The target is an acyl carrier protein from an unclassified Micromonospora, and the sequence shown may be just one domain of it. Its binding site combines a largely hydrophobic helical surface with polar and charged side chains, several of them on loops.

The target's sequence is: MRMTITEEVQQQIAAVCEVGLEEIDLAARLSDLPHMDSLRFVELVAWARDRWQIDLRWNTLLDVQTGHAFVDLIEAARGRDLPEQRPHPSPDLRPGL

The starting design, a 64-residue minibinder, is: MSEEDYNLRVYYSLNPKEKEILFRKLSRIYPEIKDEEDFDSFIYVMAKFPPDKIDDFIKRILAQ

Predicted starting complex, target first:
């Protein structure tokens, strides 16, 4: 059986927080999930890095507020890694240099 | 008191030497923390969550 990234993340959040799957709302703020705390979130991030062999930088995690946003970040990181190409810094951030 | 101020009480009580020690020890535990930007981001991400675990974590790391 093949699970989606969303389904895997929801299951892992439930496991890390030691609650049932039905208690995890991916639309809620991660900090509001039952039993969620900073160290459990660090564990969740470490799991995701290992599960998909992706580079989740802490500066990109600053904008993650919900489980859905976390899934989106994982999906984006996987897309960057598949073709062995890395994102190139955009030169169009210089509007008058 | 903002939630972030409360979540970072122990961190804000650290002197510069203690912060440097914390950075070096965290970089050994979490190799993805490669520079000061990663370290700052790690701290602020953790501040989004209840601080009852982060305070004890910081104290434990510094005591090692």
């Amino acid at each position: 059986m093949r699970m989606t990234i969303t389904e895997e993340v929801q299951q892992q959040i439930a496991a890390v927080c030691e609650v049932g799957l039905e208690e995890i709302d991916l639309a809620a703020r991660l900090s509001d999930l039952p039993h969620m705390d900073s160290l459990r979130f660090v564990e969740l991030v470490a799991w995701a890095r290992d599960r998909w062999q992706i580079d989740l930088r802490w500066n990109t995690l600053l904008d993650v507020q919900t489980g859905h946003a976390f899934v989106d970040l994982i999906e984006a990181a996987r897309g960057r890694d598949l073709p062995e190409q890395r994102p190139h810094p955009s030169p169009d951030l210089r509007p008058g240099l | 008191m903002s939630e972030e101020d409360y979540n970072l009480r122990v961190y804000y009580s650290l002197n510069p030497k203690e912060k440097e020690i914390l950075f070096r020890k965290l970089s050994r535990i979490y190799p993805e923390i490669k520079d000061e930007e990663d370290f700052d981001s790690f701290i602020y991400v953790m501040a989004k969550f209840p601080p009852d675990k982060i305070d004890d974590f910081i104290k434990r790391i510094l005591a090692q």

All structures here are modeled, so every effect on binding is a prediction and not a measurement.

The target offers Phe41, Val42, Trp58 and Leu62 as hydrophobic surface, with Ser38, Arg49, Asp55, Arg57 and Asn59 nearby. The binder meets them mainly with its third helix and the neighboring loops. Each trial alters the current lead, which is initially the starting design.

## Trial 1: Positions 37, 42 and 49

What happens when the binder takes tyrosine in place of Glu37, methionine in place of Phe42 and leucine in place of Phe49? Computed binding goes down sharply, and the binder can no longer be placed reliably.

Glu37 had hydrogen-bonded to the target's Asn59, while the Phe42 ring lay against target Val42 and Trp58, and the Phe49 ring against Ser31, Met36, Asp37, Ser38 and Phe41. Losing both rings and a polar link may be too much, but their separate costs are unknown.

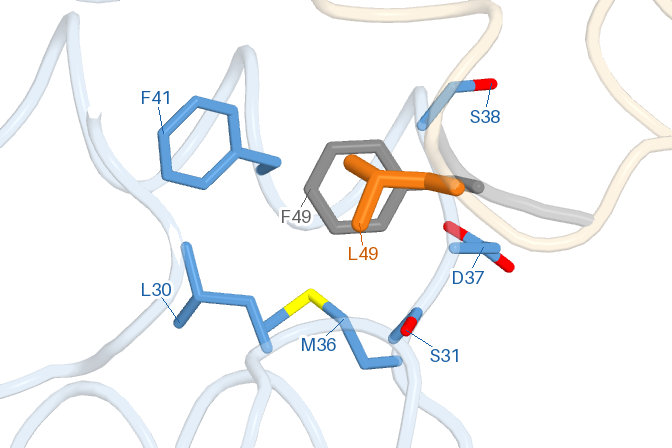
Leucine in place of Phe49 near target Ser31, Met36 and Phe41, with the old side chain gray, the new one orange and target residues blue. Dashes in these pictures mark polar contacts in a single prediction; only those that persist from model to model count as bonds in the text.

## Trial 2: Positions 33 and 49

How does the binder fare with valine in place of Ile33 and tyrosine in place of Phe49? It ranks worse, and its position on the target becomes uncertain.

Ile33 only grazed the target's Trp58, and tyrosine keeps the ring at 49 while adding a hydroxyl. The old contacts do not explain why such mild changes cost anything.

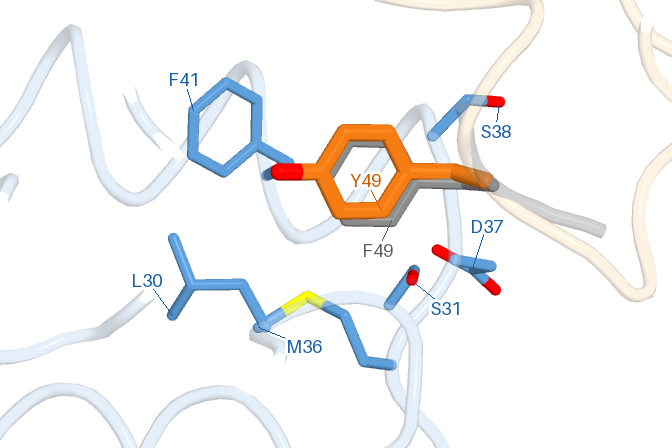
Tyrosine in place of Phe49, beside target Ser31, Met36, Ser38 and Phe41.

## Trial 3: Position 50

What does serine in place of the binder's Pro50 do? Computed binding goes up by a large margin, and this design becomes the current lead.

The proline, just past the third helix, made no lasting contact. Serine hydrogen-bonds to both the side chain and backbone of the target's Ser38, which probably anchors this end of the helix. The binder's Glu32 also shifts, trading its salt bridge with target Arg49 for backbone hydrogen bonds to Arg49 and Trp58.

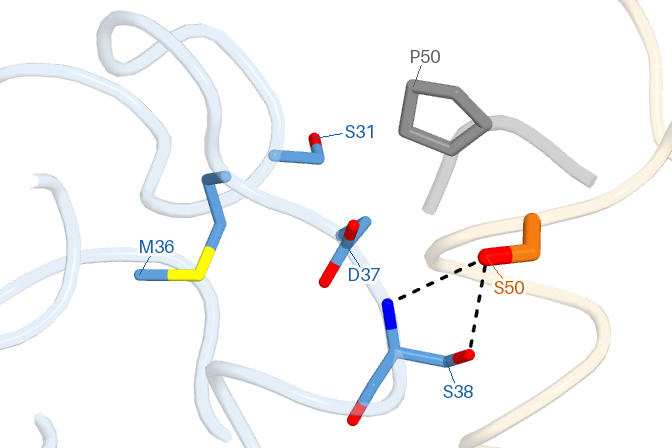
Serine in place of Pro50, near target Asp37 and Ser38.

## Trial 4: Position 32

What follows from serine in place of Glu32 in the binder's loop? The design ranks worse.

Glutamate rested against the target's Val42 and Ala46. Serine touches Arg49 and hydrogen-bonds to Trp58, but gives up those contacts and the backbone bond to Arg49. The binder's Lys34 also leaves Arg49, so the loop may sit less well in this setting.

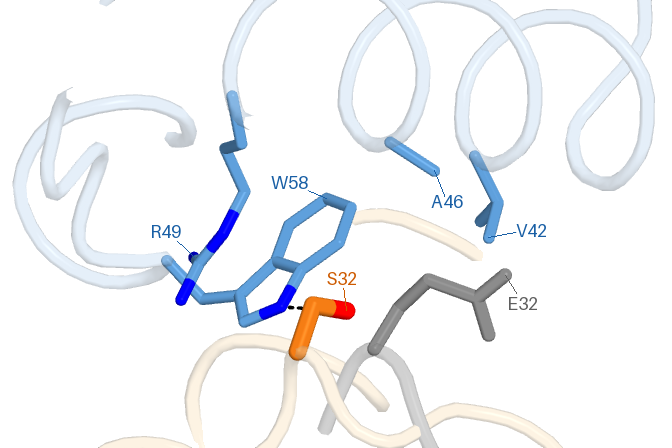
Serine in place of Glu32, with target Val42, Ala46, Arg49 and Trp58.

## Trial 5: Positions 41, 44 and 48

Along the binder's third helix, what comes of leucine in place of Ser41, asparagine in place of Tyr44 and tyrosine in place of Lys48? Computed binding falls steeply, leaving no trustworthy model of the complex.

Ser41 sat against the target's Trp58 and Asn59, Tyr44 covered Leu62, and Lys48 hydrogen-bonded to the backbone of Leu62 and Val64. Leucine might crowd the serine's spot, though any of these changes could contribute.

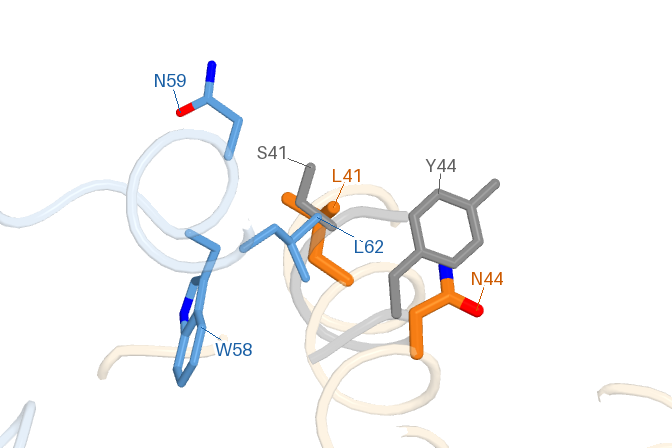
Leucine in place of Ser41 and asparagine in place of Tyr44, near target Trp58, Asn59 and Leu62.

## Trial 6: Positions 33 and 35

What if the binder's loop carries glutamate in place of Ile33 and asparagine in place of Asp35? This version ranks far worse.

Glu33 gains a salt bridge to the target's Arg49 and a hydrogen bond to Trp58. However, neutral Asn35 cannot keep the salt bridge to target Arg57, and the binder's Glu32 loses its backbone hydrogen bonds. The new links apparently fail to repay what is lost.

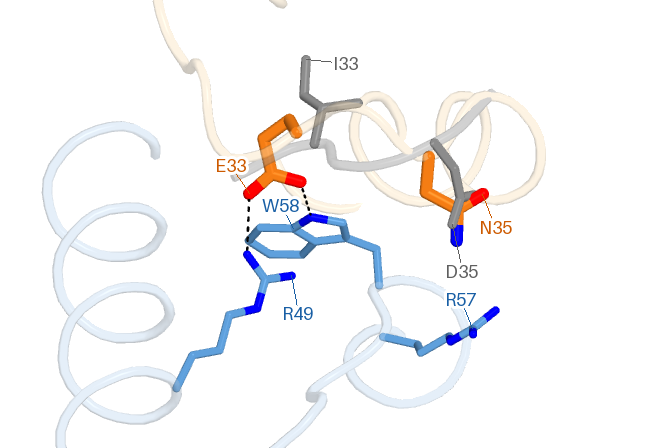
Glutamate in place of Ile33 and asparagine in place of Asp35, with target Arg49, Arg57 and Trp58.

## Trial 7: Position 39

How does leucine in place of Phe39, in the binder's third helix, affect the design? Computed binding goes down a long way.

Neither side chain has a stable contact with the target, yet the binder's Glu32 loses its hold on target Val42, Arg49 and Trp58. The ring may support the binder's own fold and so position the loop indirectly.

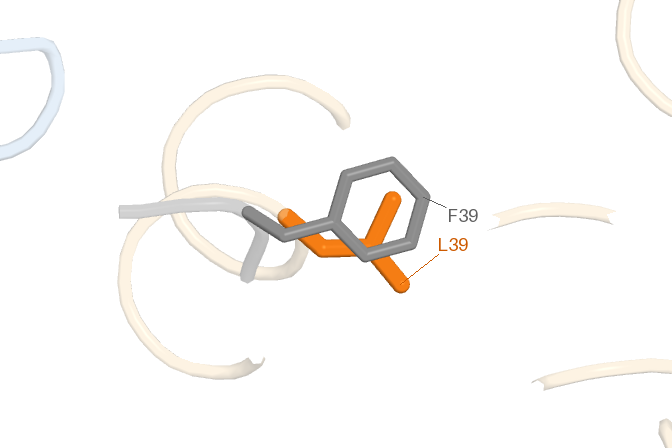
Leucine in place of Phe39, with no target residue close enough to be drawn.

## Trial 8: Positions 41, 42 and 50

Where does the binder stand with valine in place of Ser41, glutamate in place of Phe42 and asparagine in place of Ser50? It ranks much worse, with no dependable placement.

Glutamate brings a charge to where a ring met the target's Val42 and Trp58, which is likely costly. Valine adds bulk beside Trp58, and asparagine may not reproduce the bonds to target Ser38, so blame cannot be assigned to one change.

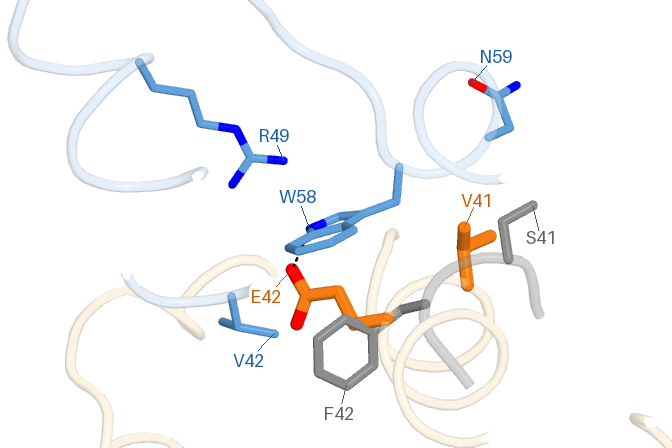
Valine in place of Ser41 and glutamate in place of Phe42, near target Val42, Trp58 and Asn59.

## Trial 9: Positions 32, 34 and 49

What results from giving the binder serine in place of Glu32, arginine in place of Lys34 and tyrosine in place of Phe49? Computed binding goes up, and all three changes pass into the current lead.

Lys34 lay close to the target's similarly charged Arg49. Arg34 instead forms a salt bridge with Asp55, though it is near the positive Arg57. Ser32 hydrogen-bonds to Trp58, Tyr49 keeps the phenylalanine's contacts, and the binder's Glu37 engages target Asn59. Since Ser32 alone ranked worse, its effect seems to depend on its companions. The new salt bridge is a plausible contributor, but is not isolated here.

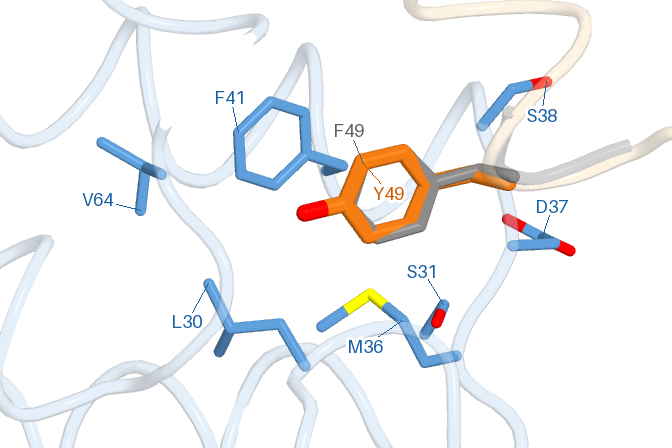
Tyrosine in place of Phe49, among target Leu30, Ser31, Met36 and Phe41.

## Trial 10: Positions 45, 48 and 54

What is the effect of isoleucine in place of both Val45 and Lys48, with methionine in place of Ile54? The binder ranks about the same, and the current lead stays.

Ile45 adds the target's Leu61 to its hydrophobic neighbors. Ile48 gives up hydrogen bonds to target Leu62, Val64 and Gln65, and position 54 remains out of contact. The lysine's bonds therefore look dispensable, at least in this combination.

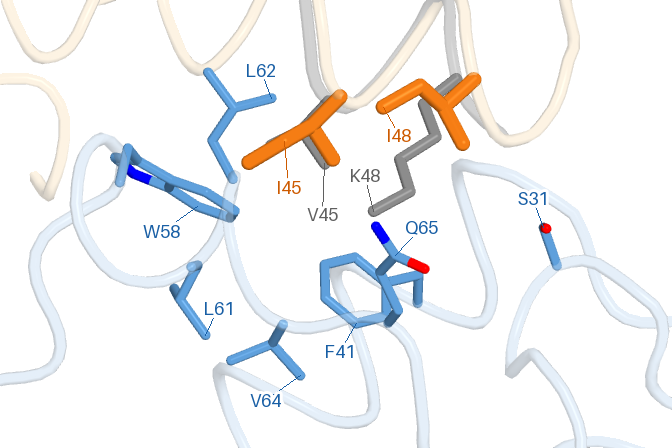
Isoleucine in place of both Val45 and Lys48, with target Phe41, Leu61, Leu62 and Gln65.

## Trial 11: Positions 33 and 44

How do valine in place of Ile33 and lysine in place of Tyr44 suit the binder? The design ranks better and takes over as the current lead.

Val33 brushes the target's Trp58 as isoleucine did, and Lys44 lies against Leu62 as tyrosine did, presumably using its hydrocarbon stem. These similar contacts do not explain the gain. Both changes of trial 2 are now in the lead, a reminder that context matters.

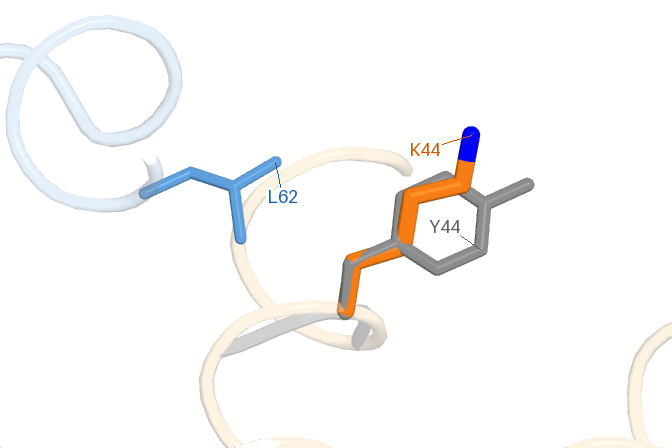
Lysine in place of Tyr44, beside target Leu62.

## Trial 12: Positions 35 and 42

What happens with alanine in place of the binder's Asp35 and isoleucine in place of its Phe42? Computed binding drops heavily.

Alanine loses the salt bridge to the target's Arg57, while isoleucine still touches Trp58 but misses Val42. Either loss could matter. Trial 6 also removed this acid and ranked far worse, though again alongside another change.

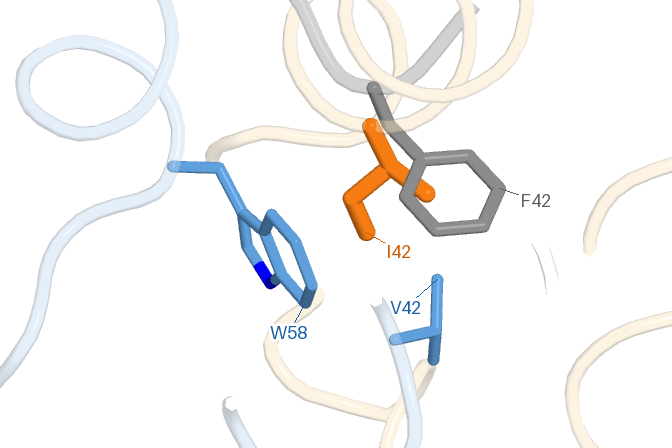
Isoleucine in place of Phe42, with target Val42 and Trp58.

## Trial 13: Position 37

How does the binder respond to phenylalanine in place of Glu37? It ranks far worse.

Glutamate touched and hydrogen-bonded to the target's Asn59, whereas the ring finds no lasting partner. The salt bridge from the binder's Arg34 to target Asp55 also disappears, suggesting that these polar links support each other.

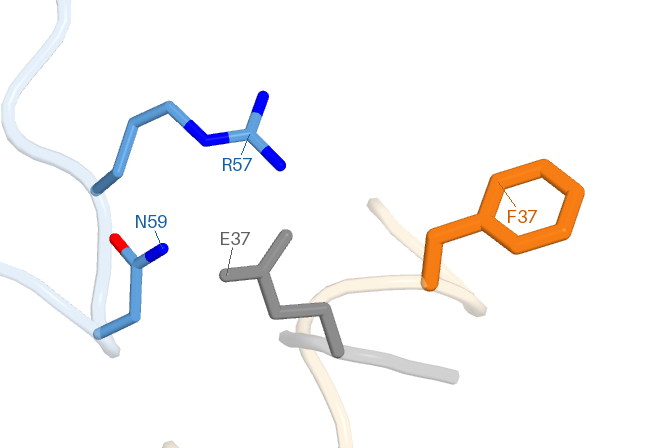
Phenylalanine in place of Glu37, near target Arg57 and Asn59.

## Trial 14: Position 45

What does isoleucine in place of the binder's Val45 do by itself? Computed binding is essentially unchanged, so valine stays.

Both side chains meet the target's Phe41, Trp58 and Leu62, and isoleucine also reaches Leu61. The patch appears to have room for the extra carbon without rewarding it.

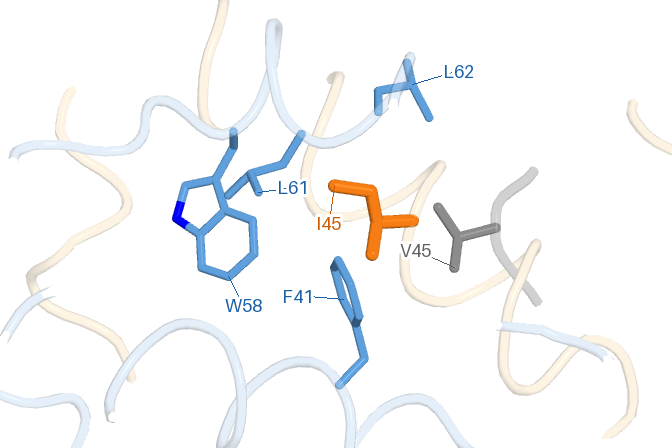
Isoleucine in place of Val45, among target Phe41, Trp58, Leu61 and Leu62.

## Trial 15: Position 37 with alanine

What about alanine in place of the binder's Glu37? Computed binding goes down, though less than with phenylalanine.

The hydrogen bond to the target's Asn59 is lost again, as is the salt bridge between binder Arg34 and target Asp55. Because small and large replacements both suffer, the missing polar group is probably a shared cause.

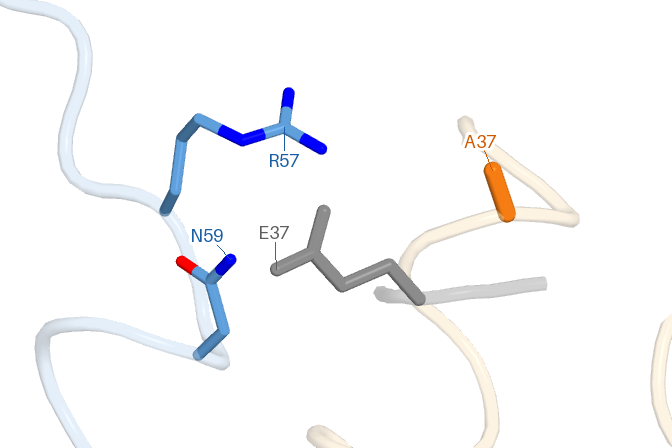
Alanine in place of Glu37, near target Arg57 and Asn59.

## Trial 16: Position 34

How does tyrosine in place of Arg34 play out in the binder's loop? The result ranks worse.

Tyrosine removes the like-charge approach to the target's Arg57, but offers Asp55 only a hydrogen bond instead of a salt bridge. The binder's Glu37 also lets go of target Asn59, further evidence that these positions work together.

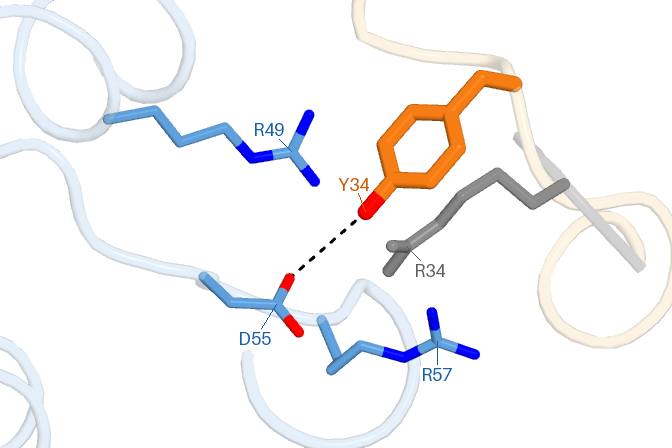
Tyrosine in place of Arg34, with target Arg49, Asp55 and Arg57.

## Trial 17: Positions 38 and 41

What comes of tyrosine in place of the binder's Asp38 and isoleucine in place of its Ser41? Computed binding goes down greatly, and the modeled placement becomes unreliable.

Asp38 formed a salt bridge with the target's Arg57, and both original residues sat against Trp58. Lost charge and added bulk are each plausible causes. Every larger residue tried at position 41 came with a large drop, but never as a lone change.

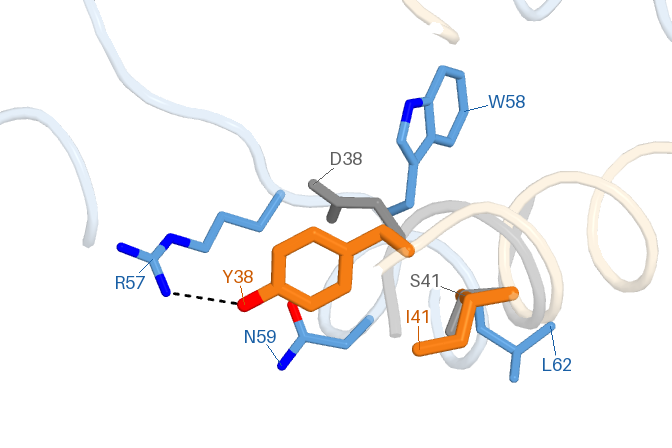
Tyrosine in place of Asp38 and isoleucine in place of Ser41, near target Arg57, Trp58 and Asn59.

The best design overall is the lead from trial 11, which ranks far better than the start and has a confidently predicted interface. It carries forward Ser32, Val33, Arg34, Lys44, Tyr49 and Ser50.

Its sequence is: MSEEDYNLRVYYSLNPKEKEILFRKLSRIYPSVRDEEDFDSFIKVMAKYSPDKIDDFIKRILAQ

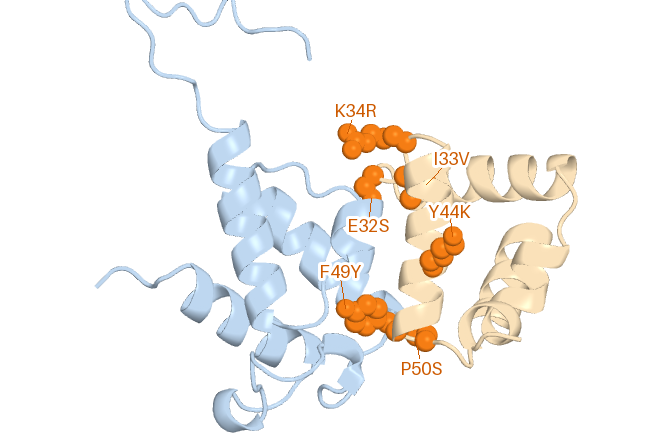
The final complex, with the target pale blue, the binder pale orange and side chains that differ from the start as orange spheres.

The predictions favor a binder with a hydrophobic center: phenylalanine at 42 against the target's Val42 and Trp58, valine or isoleucine at 45 against Phe41 and Leu62, and an aromatic ring at 49 beside Met36 and Phe41. Around it they favor specific polar partners: Ser50 for target Ser38, Glu37 for Asn59 and Arg34 for Asp55, each supported by a single change. Acids at binder positions 35 and 38 facing target Arg57, and a small residue at 41, also look preferable, although that evidence, like the evidence for 42 and 49, comes from combined changes.

The models argue against nonpolar residues at binder position 37, a charge at 42 and bulk at 41. They also discourage replacing the binder's Phe39 with leucine, a change that lowers computed binding even though neither residue holds on to the target.